A phenylalanine, set in a loop and followed by two aspartates, was the most distinctive residue of the site on Stage III sporulation protein AH from Staphylococcaceae. The target, which may represent a single domain of that protein, was paired with a helical minibinder of 63 residues. All structures and binding outcomes described here were predicted by computation, and none was measured in an experiment.

Target sequence: MLTIQNEPKREAYNALIDFAFDICEEFQLVVRTDILQYKDSFLDLNDWFGDAFVEVHEQHEWPSTNLFDDTAKVYYFKTTDEAKRVLKENAESMFEWIHPELPEDLCFFKDGEAWLSSSSELKELYVYPTSVNEIHALKNIDGLKVLDIQF

Starting binder: MEKTKKERFKENSEYFLEEVEELEAMIRKYIIKDPEAAEVYIKMLLRVELEFNRYLEKRRANQ

Co-folded model of the target and the binder:
């Protein structure tokens, strides 16, 4: 597991998004409907990324988060070129994906497994590389402070 | 059949306690020899505690 110790911003954010889209087939955004004031937020999120929308589920959990008995709406999207552009255009940094302005906890999936998970509320960013080449590529992205953590 | 609220509370509490125990063990293991690694586990613990406290608060409000 790798952790990114700083918030990716501008060029570093864009490069991380580019790399995640090259590796992963799907990404996820969460609407915290378990928090009363956000229950009816982002009702049109399924349309934000063109034809990339896959599905939405009420879930107790997603990578790094467990709501126990509560649920949030977890939206899944394909890593299409339009979706990539929209992610880059609507934020210039990784932790800007947070309520109330945006959906939150951007995550990417490779072969159905979490590859990148984030928490904007707690400013956490983890990557689960599947090869040494992925580790080297991440360490070569200018502006990322990468730490390798044993589990 | 759906689990009862009492059964879910027991399961959720056991899950929370297991997570806390694992994360605290990792913090104790690394806090002196690798503080950067320990900080990652501290942040994970904060996340688990934050969401469990939200769960407890909502459960209390619904009683």
């Amino acid at each position: 597991m790798l952790t990114i110790q700083n918030e990716p911003k501008r060029e570093a954010y864009n490069a991380l998004i580019d790399f995640a889209f090259d590796i992963c087939e799907e990404f996820q955004l969460v609407v915290r409907t378990d928090i009363l004031q956000y229950k009816d937020s982002f009702l049109d999120l399924n349309d934000w990324f063109g034809d990339a929308f896959v599905e939405v589920h009420e879930q107790h959990e997603w990578p790094s988060t467990n709501l126990f008995d509560d649920t949030a709406k977890v939206y899944y999207f394909k890593t299409t070129d339009e979706a990539k552009r929209v992610l880059k255009e609507n934020a210039e940094s990784m932790f800007e994906w947070i309520h109330p302005e945006l959906p939150e906890d951007l995550c990417f999936f490779k072969d159905g497994e979490a590859w990148l998970s984030s928490s904007s509320e707690l400013k956490e960013l983890y990557v689960y590389p599947t090869s040494v080449n992925e580790i080297h590529a991440l360490k070569n992205i200018d502006g990322l402070k990468v730490l390798d953590i044993q589990f | 059949m759906e689990k009862t609220k009492k059964e879910r509370f027991k399961e959720n509490s056991e899950y929370f306690l297991e997570e806390v125990e694992e994360l605290e063990a990792m913090i104790r293991k690394y806090i002196i020899k690798d503080p950067e690694a320990a900080e990652v586990y501290i942040k994970m613990l904060l996340r688990v505690e934050l969401e469990f406290n939200r769960y407890l608060e909502k459960r209390r409000a619904n009683q």

In the starting model, both binder helices met the target loop carrying Phe68, Asp69 and Asp70. The second helix also ran past the target's Glu121 and Glu124 and reached a more hydrophobic surface around Met1, Tyr126 and Ile149. Each mutant was made from, and compared with, the parent sequence, meaning the best design available at that point.

The F52S mutation replaced binder Phe52, which lay on the second helix against target Phe68. It seemed to hurt predicted binding. The mutant could not be placed reliably on the target, so its contacts were unknown. A small, polar serine presumably could not replace the broad nonpolar surface that one aromatic ring offers another.

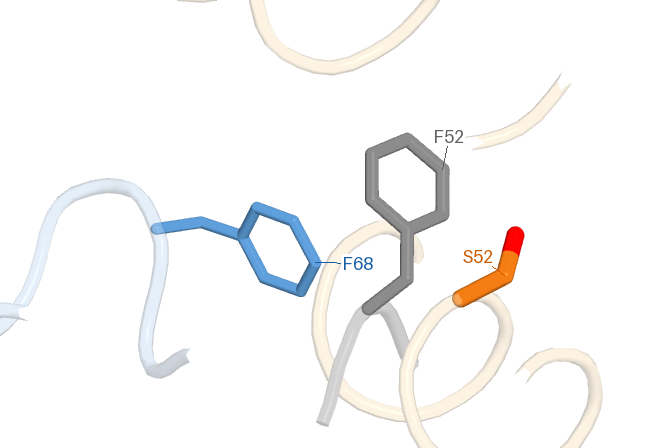
The F52S mutation beside target Phe68, with the old side chain in gray, the new one in orange and the target in blue. These views use one predicted model apiece and draw its polar contacts as dashes; the discussion ignores those that don't recur across predictions.

In R54Y, tyrosine replaced a second-helix arginine that formed a salt bridge with target Glu121 while lying near the positive charge of target Arg32. According to the model, this variant probably bound less well. No dependable arrangement of the complex emerged. Losing the salt bridge may have cost more than was saved by removing the repulsion.

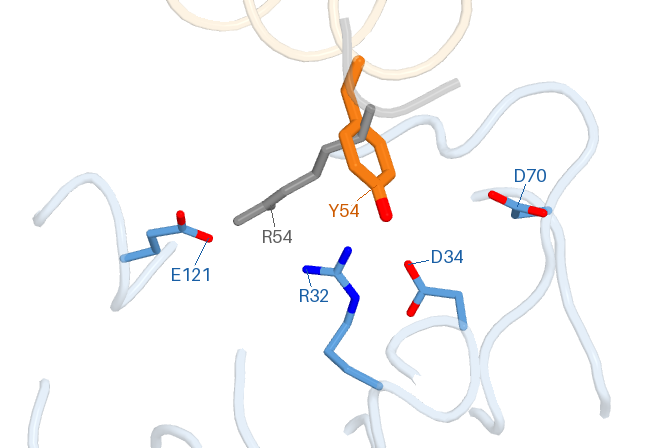
The R54Y mutation with target Arg32, Asp34, Asp70 and Glu121.

Binder Val48, also on the second helix, only grazed target Phe68. The binder bearing V48S was predicted to perform like the parent sequence, and the mutation was not kept. Ser48 had no lasting contact with the target. Among other shifts, binder Glu51 moved away from target Arg32 and Asp34 and formed a hydrogen bond to the backbone of Asn66. The valine had apparently contributed little.

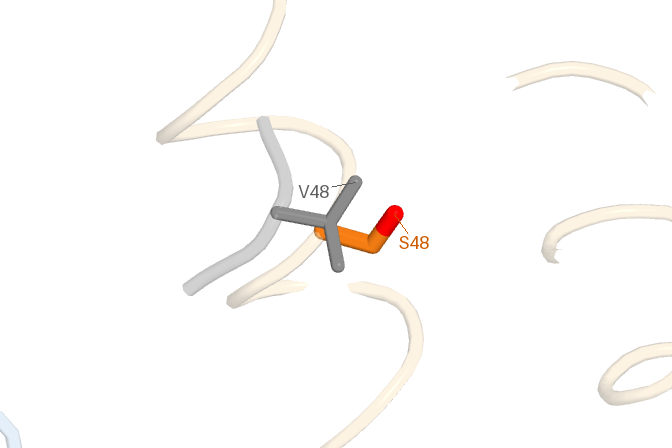
The V48S mutation, with no target residue near enough to be shown.

F52D put a carboxylate where the binder's phenyl ring had rested on target Phe68. The mutation appeared to damage predicted binding severely, and the model settled on no trustworthy placement. Besides removing the ring, aspartate would have brought a negative charge toward an already acidic target loop, which may have added to the penalty.

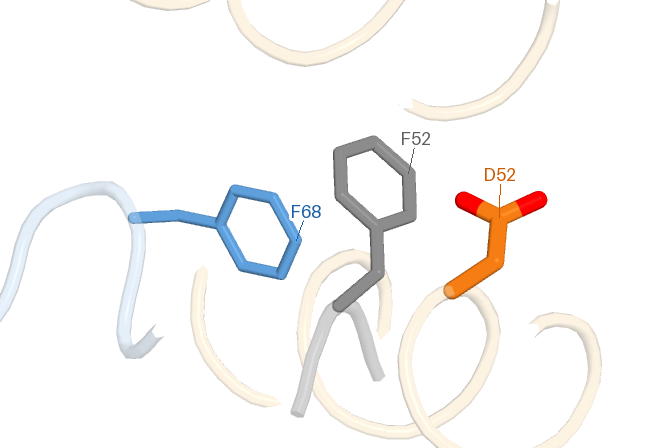
The F52D mutation beside target Phe68.

F52Q exchanged the same ring, the partner of target Phe68, for a neutral amide. This variant probably bound far more weakly, by the prediction, and its position on the target was uncertain. Since glutamine carries no charge, the result suggested that loss of the aromatic surface was damaging in itself.

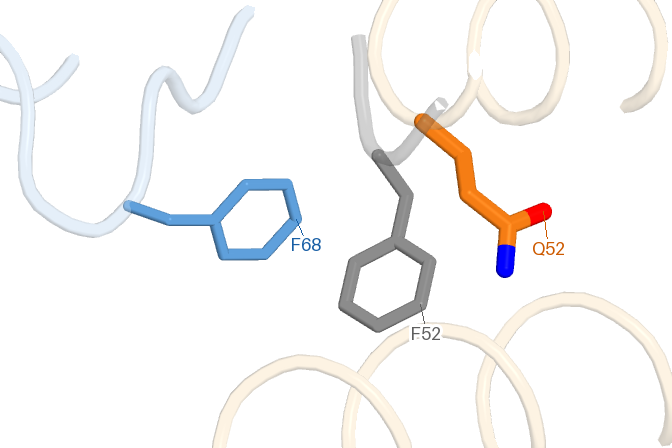
The F52Q mutation beside target Phe68.

With F52V, the binder side chain facing target Phe68 stayed hydrophobic but became short and branched. The mutant underperformed the parent sequence in the calculations and yielded no reliable contacts. Valine plausibly lacked the reach and flat face of phenylalanine, and it is also less comfortable in a helix.

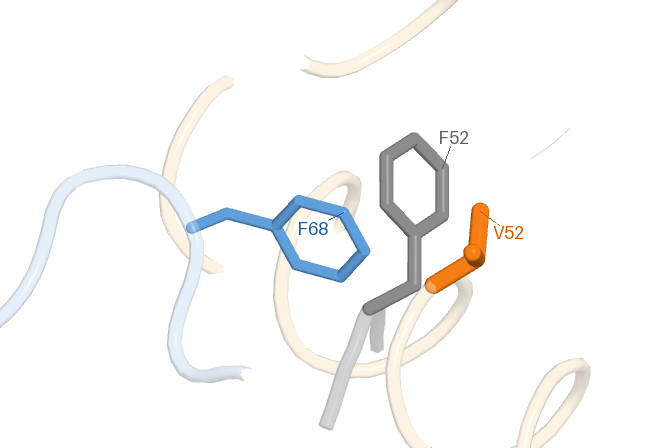
The F52V mutation beside target Phe68.

Earlier in the second helix, binder Val40 nestled against target Thr3, Tyr126 and Ile149, and V40L lengthened it by one carbon. The mutation seemed to weaken modelled binding. The complex was too uncertain to show new contacts, but a space suited to valine may have been too tight for leucine.

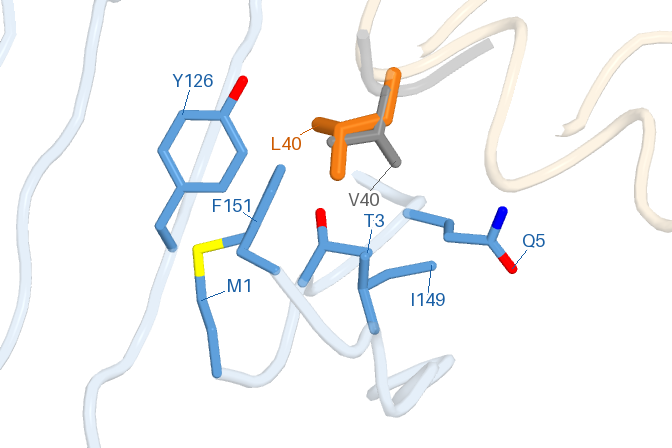
The V40L mutation among target residues including Thr3, Tyr126 and Ile149.

E51Q removed the charge from binder Glu51 while preserving its size. This second-helix glutamate touched target Thr65 and Leu67 and formed a salt bridge with Arg32, but also lay close to the acidic Asp34 and Glu121. The variant was predicted to bind far better and became the parent sequence.

Gln51 stayed against target Thr65 and formed hydrogen bonds to the backbone of Ser64 and Asn66. An amide can donate hydrogen bonds to backbone carbonyls, as a carboxylate cannot, and it is not repelled by neighboring acids. These advantages probably outweighed the lost salt bridge. Elsewhere, binder Glu36 reached target Leu147 and binder Arg54 no longer lay near target Arg32, while the binder's Val40 and Lys43 lost touch with target Tyr126 and Glu124, respectively.

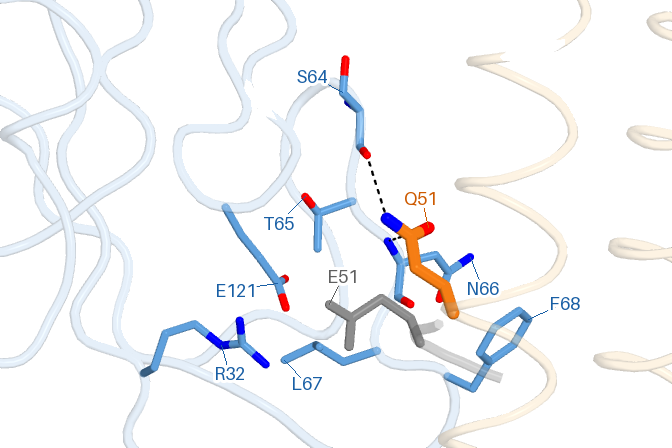
The E51Q mutation with target Arg32, Glu121 and the loop from Ser64 to Phe68.

On this new background, R54G removed the binder side chain that paired with target Glu121. The binder bearing it fell far short of the parent sequence in predicted binding. Gly54 made no persistent contact, binder Leu50 left target Leu122, and Gln51 lost its hydrogen bonds to the target backbone. The salt bridge may have held this stretch in register, although glycine could also have loosened the helix.

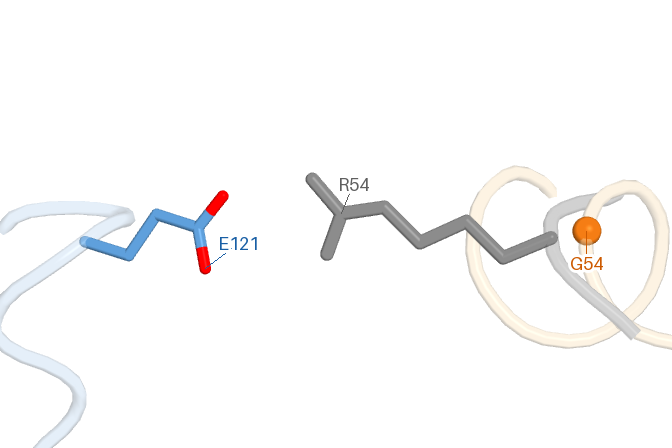
The R54G mutation beside target Glu121.

R47W replaced a second-helix arginine that donated a hydrogen bond to the backbone of target Ser64, leaned on Leu122 and formed a salt bridge with Glu124. The mutation seemed not to matter for predicted binding and was not carried forward. Trp47 retained the contacts with target Ser64 and Leu122, formed a hydrogen bond to Thr65, and lay against both Thr65 and Glu121. Binder Lys43 took over the salt bridge to Glu124. Such gains apparently balanced the losses, which included the bond from binder Gln51 to target Ser64.

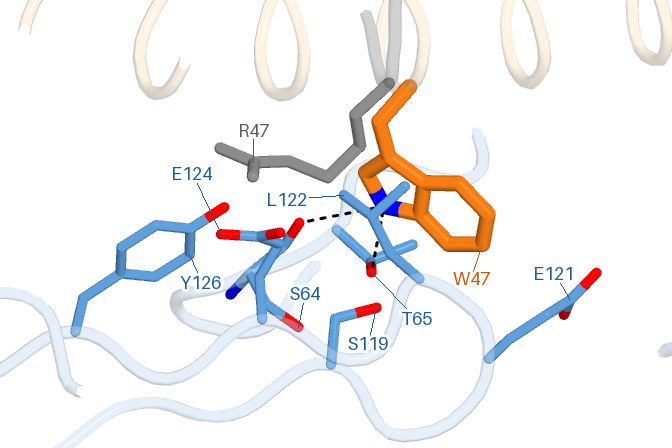
The R47W mutation among target residues including Ser64, Thr65, Glu121, Leu122 and Glu124.

V40M introduced a long, flexible side chain in place of binder Val40, which now rested on target Ile149. As modelled, the variant probably bound much less well. Met40 nevertheless reached target Met1 and Tyr126 as well as Ile149, so the contacts alone did not explain the loss. Taken with V40L, it hinted that extra bulk here disturbed the seating of the helix.

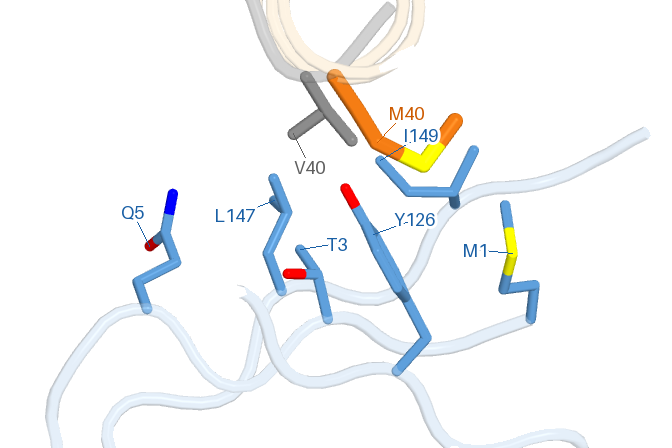
The V40M mutation among target residues including Met1, Tyr126 and Ile149.

Binder Tyr55, one helical turn beyond Phe52, lay across target Phe68 and Asp69. The binder bearing Y55R was computed to underperform the parent sequence by a wide margin, and no credible bound arrangement was found. Although arginine could in principle pair with Asp69, the position seemed to depend more on a ring lying against the loop.

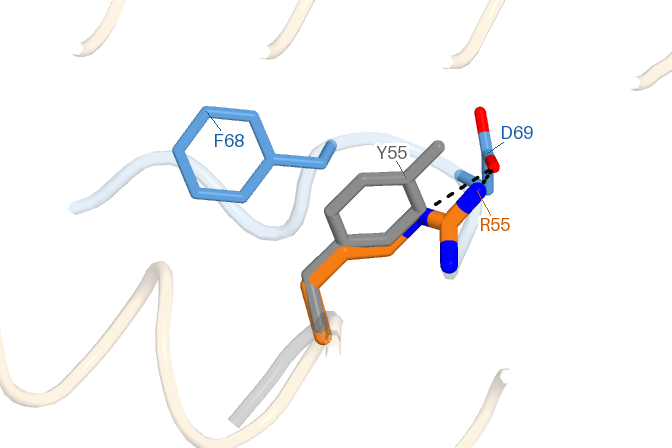
The Y55R mutation with target Phe68 and Asp69.

M26L altered a methionine on the binder's first helix that touched Phe151, the target's terminal residue. It appeared to make no difference to modelled binding, and the parent sequence was retained. Leu26 did not engage the target consistently, which suggested that this peripheral contact was dispensable.

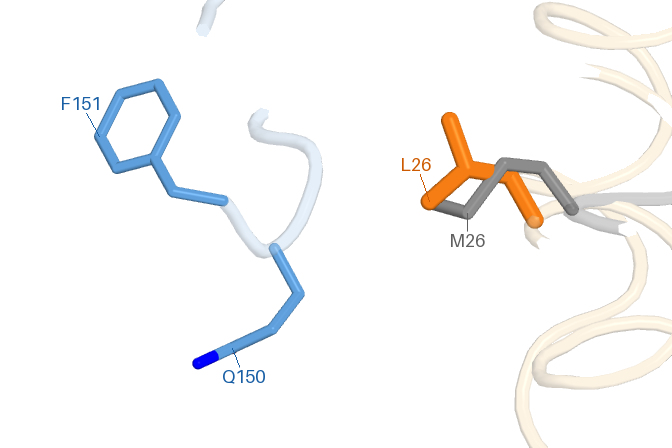
The M26L mutation with target Gln150 and Phe151.

A37L enlarged a binder alanine that sat against target Ile149 near the start of the second helix. The prediction was that this variant bound far worse. Leu37 still touched Ile149 and found no new partner, leaving the cause unclear. One possibility was that alanine allowed a close approach that leucine obstructed.

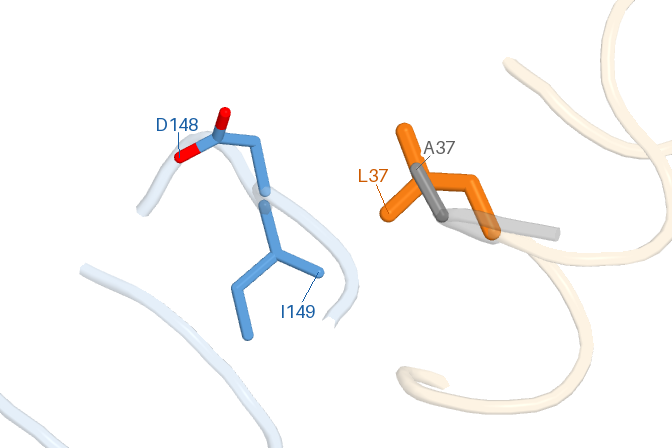
The A37L mutation with target Asp148 and Ile149.

F52L offered target Phe68 a sizeable aliphatic side chain in place of the binder's ring. The binder bearing it lagged far behind the parent sequence in the predictions and could not be positioned with any certainty. Because leucine is both hydrophobic and well suited to helices, the likeliest need at this position, consistent with every substitution tried, was the size and flat shape of an aromatic ring.

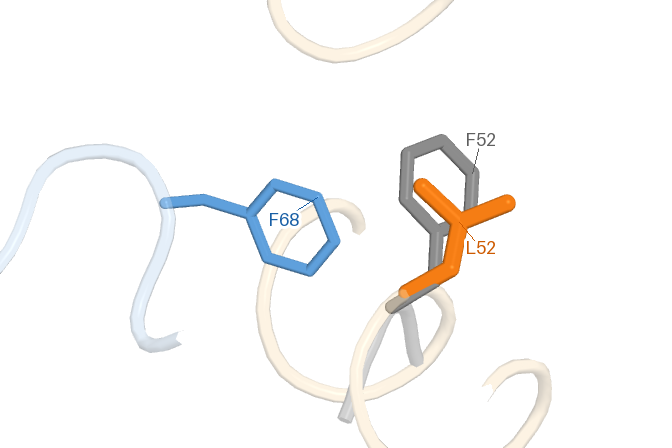
The F52L mutation beside target Phe68.

On the first helix, binder Asn12 touched target Phe68 and formed a hydrogen bond to Asp69, and N12H replaced its amide with an imidazole. The mutation seemed to help predicted binding, and it joined E51Q in the parent sequence. His12 kept the same interactions, while binder Tyr41 lost its contact with target Phe151. No new partner accounted for the gain, but histidine may have presented a broader face to Phe68 while still satisfying Asp69.

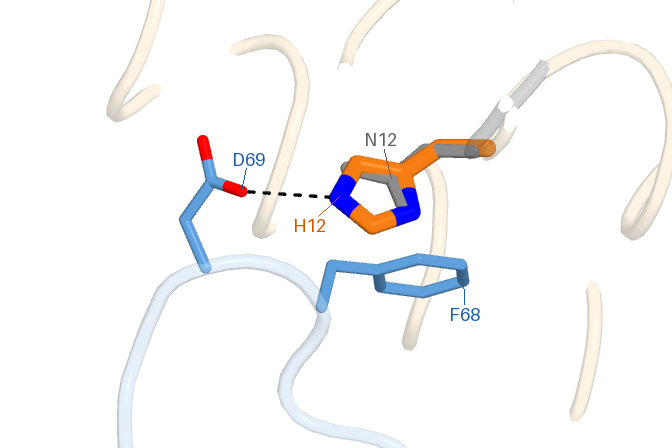
The N12H mutation with target Phe68 and Asp69.

Y55I substituted a branched aliphatic residue for the binder tyrosine that covered target Phe68 and Asp69. The variant was expected to bind much more weakly, and its contacts could not be assigned with confidence. Together with Y55R, this implied that neither hydrophobicity nor a complementary charge could stand in for the tyrosine.

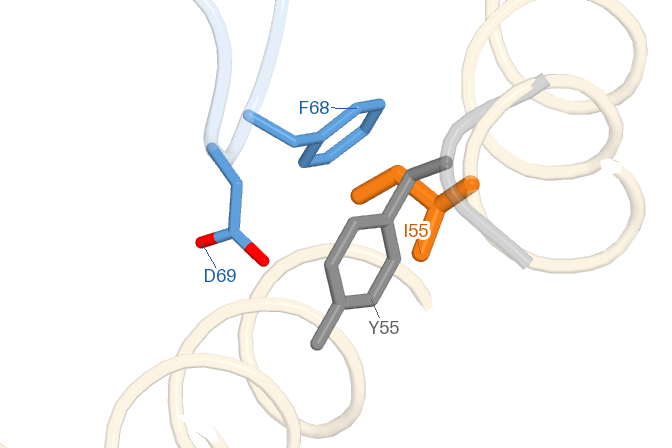
The Y55I mutation with target Phe68 and Asp69.

M26Q placed a polar residue at binder Met26, which had no stable target contact in the current parent sequence. The binder bearing it performed about as well in the calculations and was not adopted. Gln26 likewise stayed clear of the target, although binder Tyr41 regained target Phe151. As with M26L, the position appeared to lie outside the working interface.

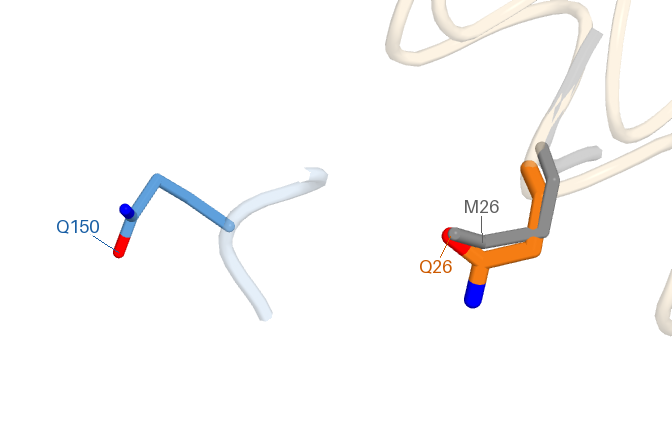
The M26Q mutation near target Gln150.

L46N exchanged a second-helix leucine, which made no sustained contact with the target, for asparagine. The mutation seemed to leave predicted binding about the same and was not retained. Asn46 also found no target partner, which probably explained why so large a change in polarity was tolerated.

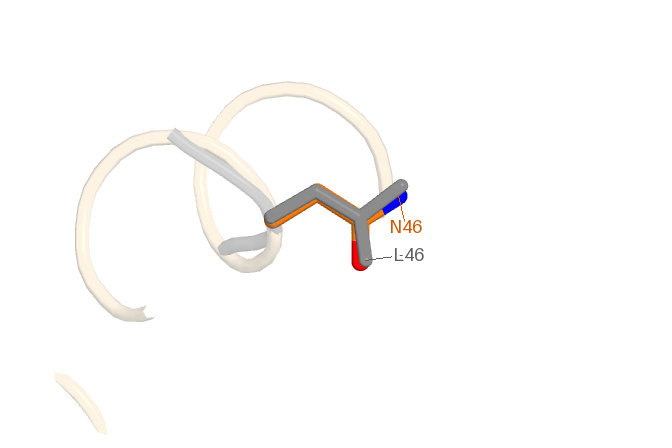
The L46N mutation, with no target residue near enough to be shown.

The best design overall was N12H/E51Q. It was predicted to bind far better than the starting binder, and its interface was modelled with confidence.

Final binder: MEKTKKERFKEHSEYFLEEVEELEAMIRKYIIKDPEAAEVYIKMLLRVELQFNRYLEKRRANQ

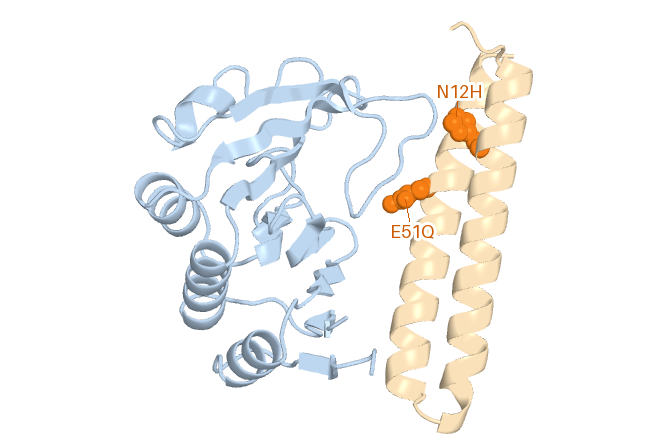
The whole final complex, with the target in pale blue, the binder in pale orange and the side chains introduced by N12H/E51Q as orange spheres.

The predictions favored a binder that surrounded target Phe68 with rings: His12 and Tyr15 from the first helix, and Phe52 and Tyr55 from the second. Histidine suited position 12, where it could also form a hydrogen bond to target Asp69. At binder position 51, they favored a neutral amide able to bond to the backbone of target Ser64 and Asn66. Basic residues met the surrounding acids, with binder Arg8, Arg47, Arg54 and Lys58 paired to target Asp69, Glu124, Glu121 and Asp70, respectively. Of these, Arg54 was preferred to both replacements tried, Arg47 could give way to tryptophan, and the others were not varied. Against target Ile149, the preference was for small side chains, Ala37 and Val40.

Binder positions 26, 46 and 48 tolerated polar residues with little predicted effect. The changes to avoid, on the evidence of these models, were nonaromatic residues at 52 or 55, a negative charge at 51, loss of the arginine at 54, and added bulk at 37 or 40, even where the larger side chain touched more of the target.